# Fitting a minibinder to an Lrp/AsnC family regulator

A methionine sits in a loop of the target, just beyond a strand ending in phenylalanine and just before two acidic residues. This mix of hydrophobic surface and charge belongs to an Lrp/AsnC family transcriptional regulator from Alphaproteobacteria.

Target sequence: MSTPPKLDAIDRRIIDILQKDASLSIQKVGEMVGLSQNACWRRIKTMEDEGVLKARVAVFDAEKLGYPLTVFAILRVREHSADWYKKFVSQIVSRPEVVEFYRMSGDVDYMAKLVVRDVRHYDEIYKEIVKIGPLLDVSASFAMEDIKNTTAVPVEES

Starting binder, a helical protein of 80 residues: ETSKERRKKVFFVYFYQEYGLSTLEELKNFIKKVAGSEEKEAKLKYGSYIYNFAIFIMREGFTKRILELFEEALEEYKAQ

All structures and binding outcomes here are computed, and none is measured.

The binder uses two helices. On helix 1, Arg7 lies against that methionine, target Met144, while Phe11 and Tyr14 cover target Val119. On helix 4, Ser48, Tyr49 and Asn52 follow the target strand from Ser139 to Phe142, and Phe53 and Phe56 meet Met144. Each mutant is compared with the baseline, the best design so far.

## 1. K78L

The substitution K78L leaves computed binding about the same. Position 78 lies on binder helix 5, where neither lysine nor leucine keeps contact with the target. The baseline retains lysine.

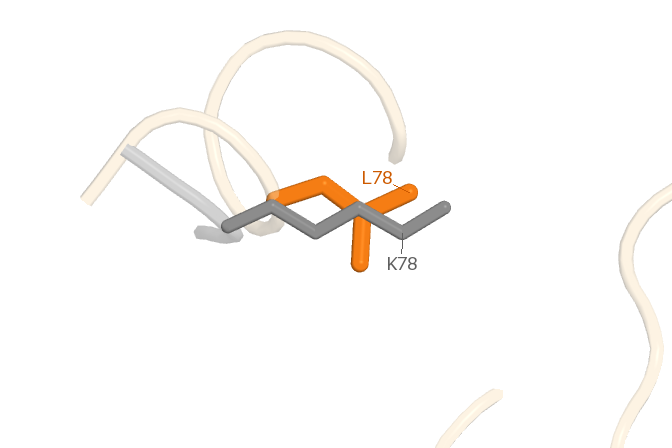
K78L has no target residue near enough to draw; close-ups show the old side chain in gray, the new in orange and target residues in blue. The close-ups each come from a single predicted structure, whose polar contacts are dashed; only those that persist from model to model count as bonds in the text.

## 2. R7L

With R7L, predicted affinity falls. Binder Arg7 hydrogen-bonds to the backbone of target Pro68 and Ala143, rests against Leu69 and Met144, and forms a salt bridge with Asp146. Leucine cannot supply the polar interactions, a likely cause of the loss, although the mutant has no reliable modelled pose.

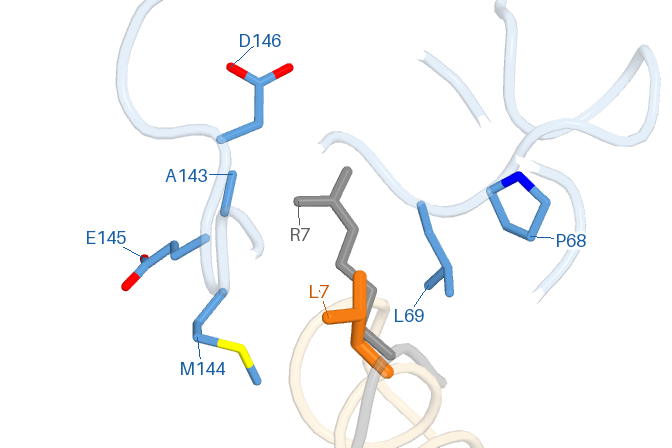
R7L beside target Pro68, Leu69, Ala143, Met144 and Asp146.

## 3. R7Q and Y49A

The mutant combining R7Q and Y49A ranks far worse. Binder Tyr49 ordinarily contacts target Val119, Tyr122, Ala140 and Phe142 and hydrogen-bonds to Asp123. Alanine removes that ring, while glutamine removes the charge at position 7. Either could be costly, and the modelled complex is too uncertain to interpret.

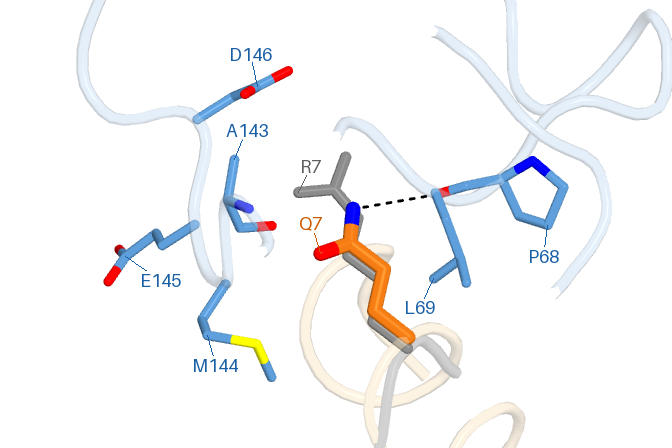
R7Q with target Pro68, Ala143, Met144 and Asp146.

## 4. Y14M and F53Y

Computed binding goes down sharply with Y14M and F53Y. In the baseline, Tyr14 lies over target Val119 and Arg120, and Phe53 meets target Met144. One substitution removes a ring and the other adds a hydroxyl at a hydrophobic contact. The mutant cannot be placed confidently, and their effects remain unseparated.

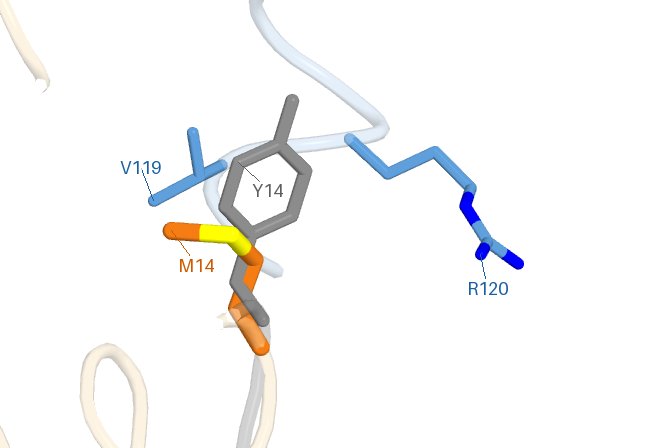
Y14M beside target Val119 and Arg120.

## 5. S3R and Y49H

With S3R and Y49H, predicted affinity rises sharply. Binder Ser3 only grazes target Glu63, whereas Arg3 forms salt bridges with Asp61, Glu63 and Asp146. Binder His49 gives up target Val119 but keeps tyrosine's other partners, including the hydrogen bond to Asp123.

Elsewhere, binder Tyr14 gains a hydrogen bond to target Asp123, and binder Lys4 and Gln17 reach target Met144 and Arg120, respectively. Charge complementarity plausibly contributes, but the credit belongs to the pair. Both enter the baseline.

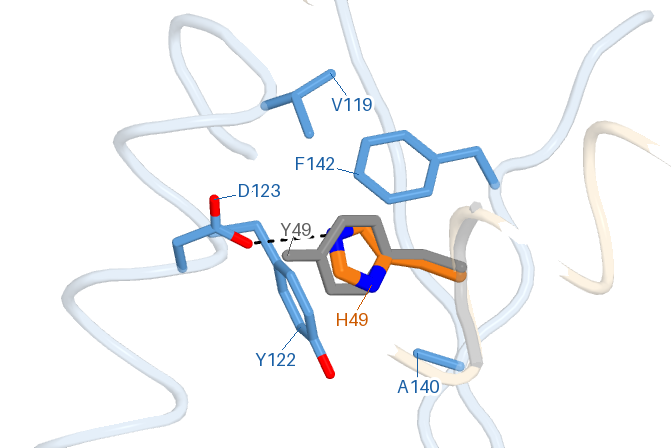
Y49H among target Val119, Tyr122, Asp123, Ala140 and Phe142.

## 6. F56R

The F56R mutant is predicted to bind far more weakly. Binder Phe56 leans on target Met144, while arginine finds no lasting partner. Aromatic rings pack well against methionine, so the loss probably reflects the removal of its hydrophobic cover.

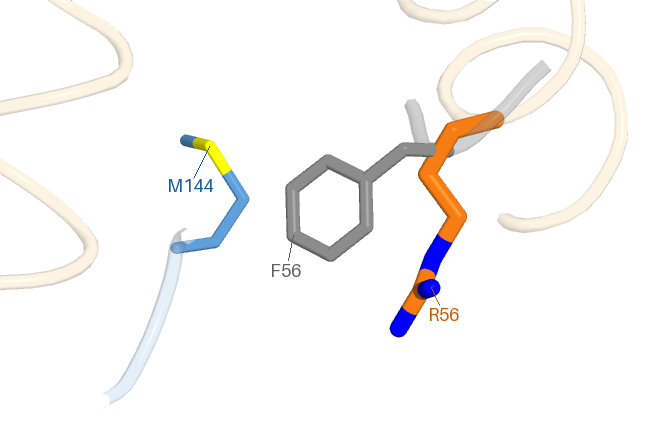
F56R next to target Met144.

## 7. Y14L

Y14L ranks far worse. Binder Tyr14 now spans target Val119, Arg120 and Asp123, but leucine reaches only Val119 and cannot form the hydrogen bond. Binder Val10, Phe11 and Gln17 also lose contacts, suggesting that tyrosine helps seat this stretch of helix 1.

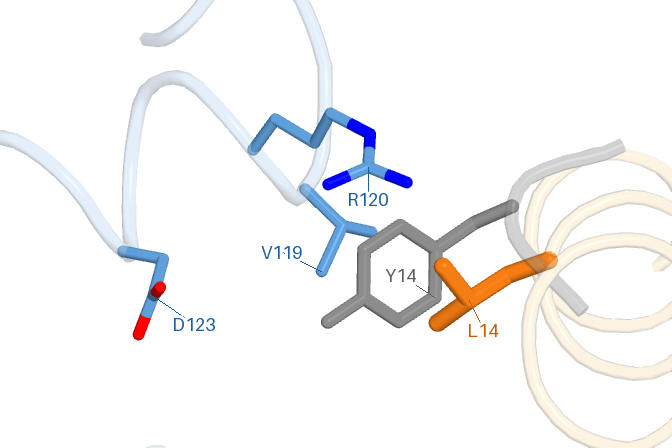
Y14L with target Val119, Arg120 and Asp123.

## 8. R6H and F11I

Together, R6H and F11I make computed binding go up. Binder His6 replaces a salt bridge to target Glu63 with a hydrogen bond and packing. Binder Ile11 keeps target Val119 and Phe142 and adds Leu69 and Met144, so the branched side chain appears to fit this hydrophobic patch more fully.

Binder Phe53 also gains target Phe142, although Arg3 loses its bridge to target Asp146 and Lys4 leaves target Met144. Both substitutions are carried forward, with their separate shares unresolved by this comparison.

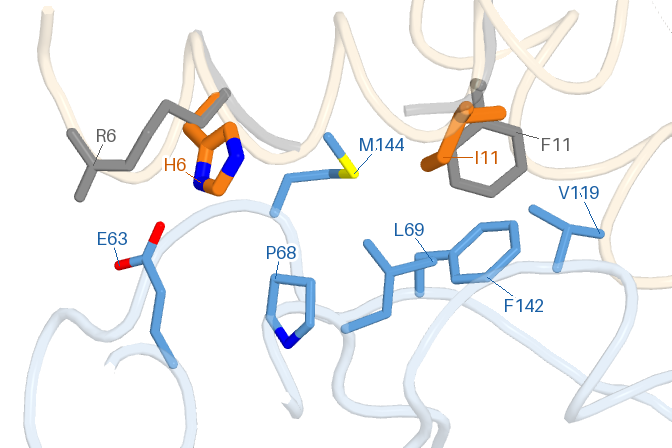
F11I and R6H with target Glu63, Pro68, Leu69, Val119, Phe142 and Met144.

## 9. H6Y and F53L

Predicted affinity falls with H6Y and F53L. Binder Tyr6 rests on target Glu63 and Pro68 without histidine's hydrogen bond, and the smaller Leu53 still touches target Phe142 and Met144. Binder Lys8 gains contact with that methionine as Arg7 loses it, and Gln17 leaves target Arg120. Either substitution could be responsible.

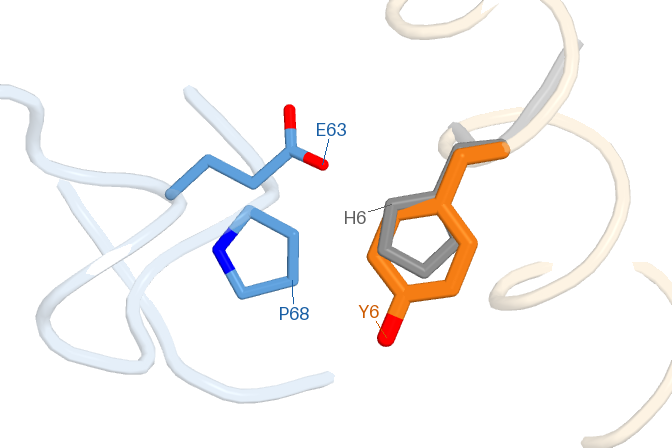
H6Y beside target Glu63 and Pro68.

## 10. R7L and H49L

The pair R7L and H49L ranks far worse. No dependable pose emerges, but leucine can reproduce neither the polar bonds of binder Arg7 nor the hydrogen bond from His49 to target Asp123. Because R7L is already unfavorable alone, the cost of H49L is unclear.

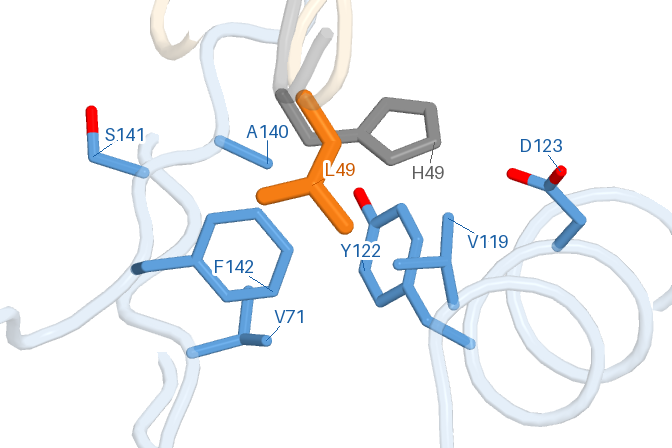
H49L among target Tyr122, Asp123, Ala140 and Phe142.

## 11. K8I

The K8I mutant is predicted to bind more tightly and becomes the baseline. Both side chains at this helix 1 position merely brush target Met144, so direct contacts do not explain the gain. A small shift of the helix may contribute: binder His6 gains packing against target Pro68, and Tyr14 against target Asp123, while Lys4 loses its salt bridge to target Glu145.

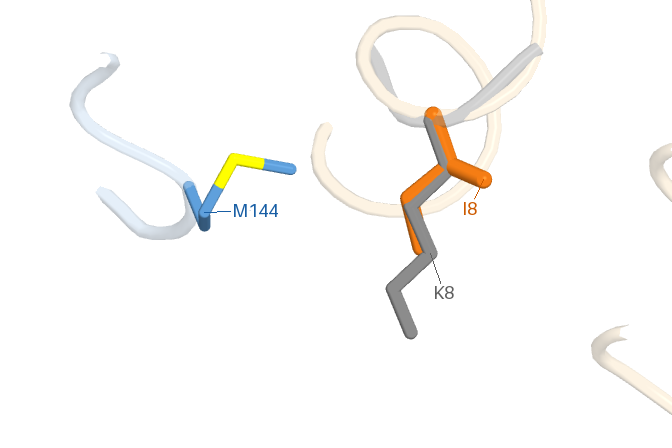
K8I near target Met144.

## 12. Y14E

Y14E sends computed binding far down. Glutamate forms a salt bridge with target Arg120, but it approaches the like charge of Asp118 and loses the hydrogen bond to Asp123. Binder Gln17 also loses target Arg120. The new ion pair apparently cannot offset a missing ring and an acidic neighborhood.

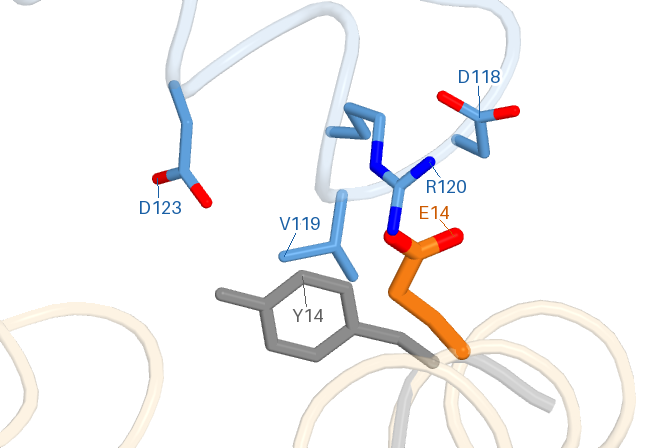
Y14E among target Asp118, Val119, Arg120 and Asp123.

## 13. I11F

When I11F restores phenylalanine, predicted affinity falls steeply. The ring retains target Val119 and Phe142 but misses Leu69 and Met144, and binder His6 loses target Glu63 and Pro68. This single substitution shows that the baseline favors isoleucine, perhaps because its shape lets helix 1 settle against the target.

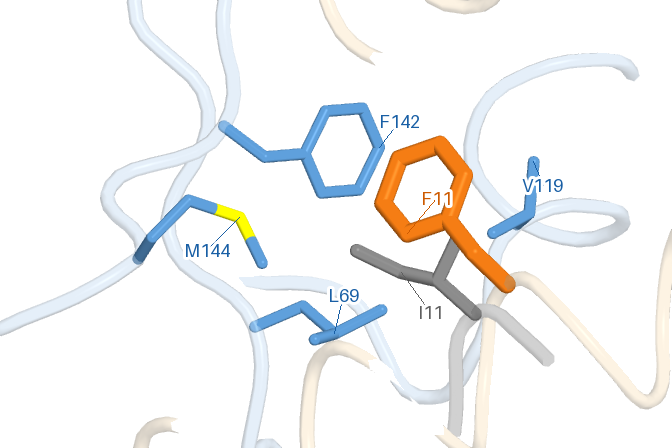
I11F with target Leu69, Val119, Phe142 and Met144.

## 14. E18K and K43G

A mutant carrying E18K and K43G ranks far worse. Binder Glu18 pairs with target Arg120, which lysine would be expected to repel. Binder Lys43 scarcely reaches target Ser139, but glycine could loosen helix 3, where it sits. With the pose uncertain, both explanations remain open.

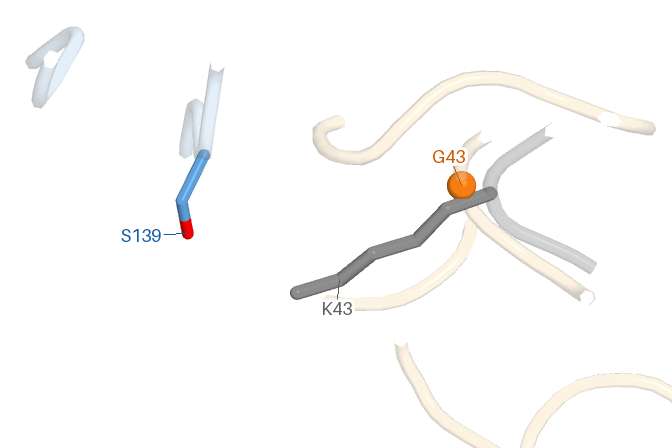
K43G near target Ser139.

## 15. R3N and I50K

With R3N and I50K, the binder is predicted to bind far more weakly. Asn3 gives up the salt bridges to target Asp61 and Glu63. On helix 4, Lys50 trades a marginal contact with target Val119 for a bridge to Asp123, while binder Tyr14, Gln17 and Phe53 lose packing. The cost may come from the missing arginine, disruption by lysine, or both.

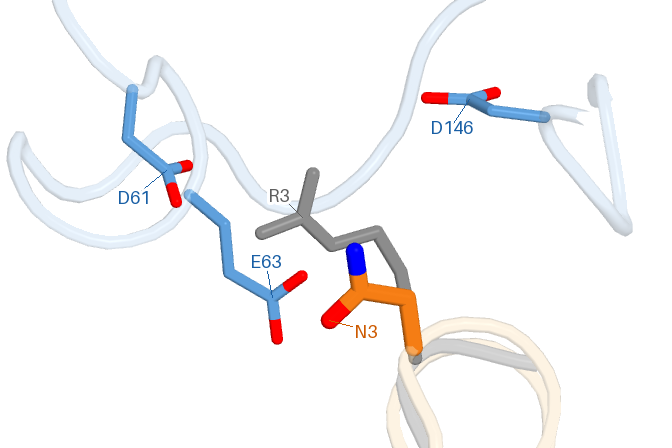
R3N beside target Asp61, Glu63 and Asp146.

## 16. R7L and I11L

Computed binding goes down greatly with R7L and I11L. Binder Leu7 still touches target Leu69 and Met144 but lacks arginine's polar bonds. Binder Leu11, like phenylalanine, reaches only target Val119 and Phe142, and His6 again loses its partners. Branching may therefore matter at position 11, although R7L confounds the comparison.

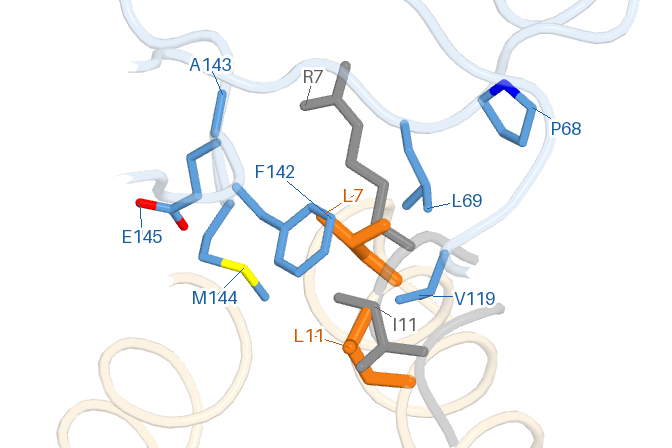
R7L and I11L with target Leu69, Val119, Phe142 and Met144.

## 17. Y14Q

Y14Q ranks worse. Glutamine keeps target Val119 and hydrogen-bonds to the backbone of Arg120, but loses Asp123. Binder His6 and Gln17 also lose packing. A neutral polar side chain seems to replace tyrosine only in part.

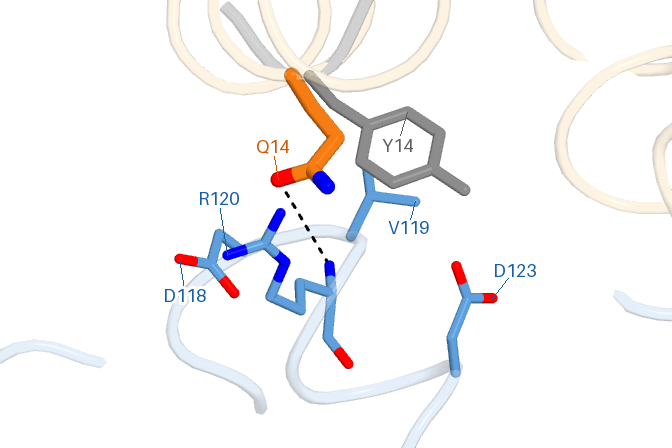
Y14Q with target Asp118, Val119, Arg120 and Asp123.

## The resulting design

Mutant 11 is the best overall. It carries S3R, R6H, K8I, F11I and Y49H and ranks far better than the start, with a confidently predicted interface.

Final sequence: ETRKEHRIKVIFVYFYQEYGLSTLEELKNFIKKVAGSEEKEAKLKYGSHIYNFAIFIMREGFTKRILELFEEALEEYKAQ

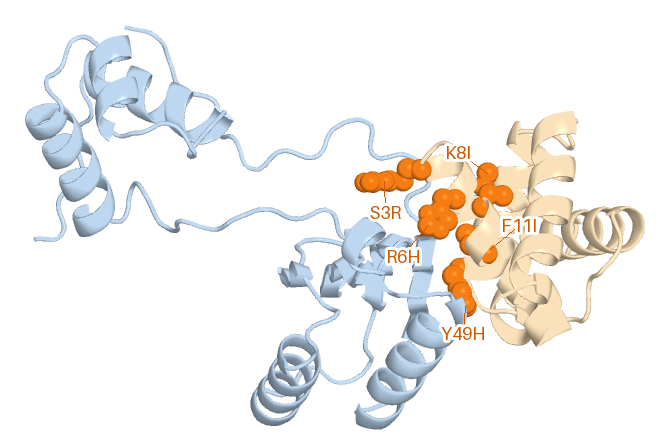
The final complex, with the target pale blue, the binder pale orange and side chains that differ from the start as orange spheres.

## What the target wants from a binder

The predictions favor a closely fitted hydrophobic center. Binder Ile11 spans target Leu69, Val119, Phe142 and Met144, with Phe53 and Phe56 also covering the methionine. Isoleucine is preferred to lysine at neighboring position 8, for unclear reasons.

Around this center, they favor matched polar groups: arginine at binder position 7 for the target backbone and Asp146, and tyrosine at 14 for both packing and a hydrogen bond to target Asp123. Paired substitutions give less direct support to binder Arg3 and His6 near target Glu63, Glu18 opposite target Arg120, and His49 beside target Asp123. Binder Ser48 and Asn52 hydrogen-bond to the target strand, though no alternatives are tested.

The predictions disfavor leucine at binder position 7, phenylalanine at 11, arginine at 56, and leucine, glutamate or glutamine at 14. They also caution against adding a salt bridge at the expense of existing packing and hydrogen bonds.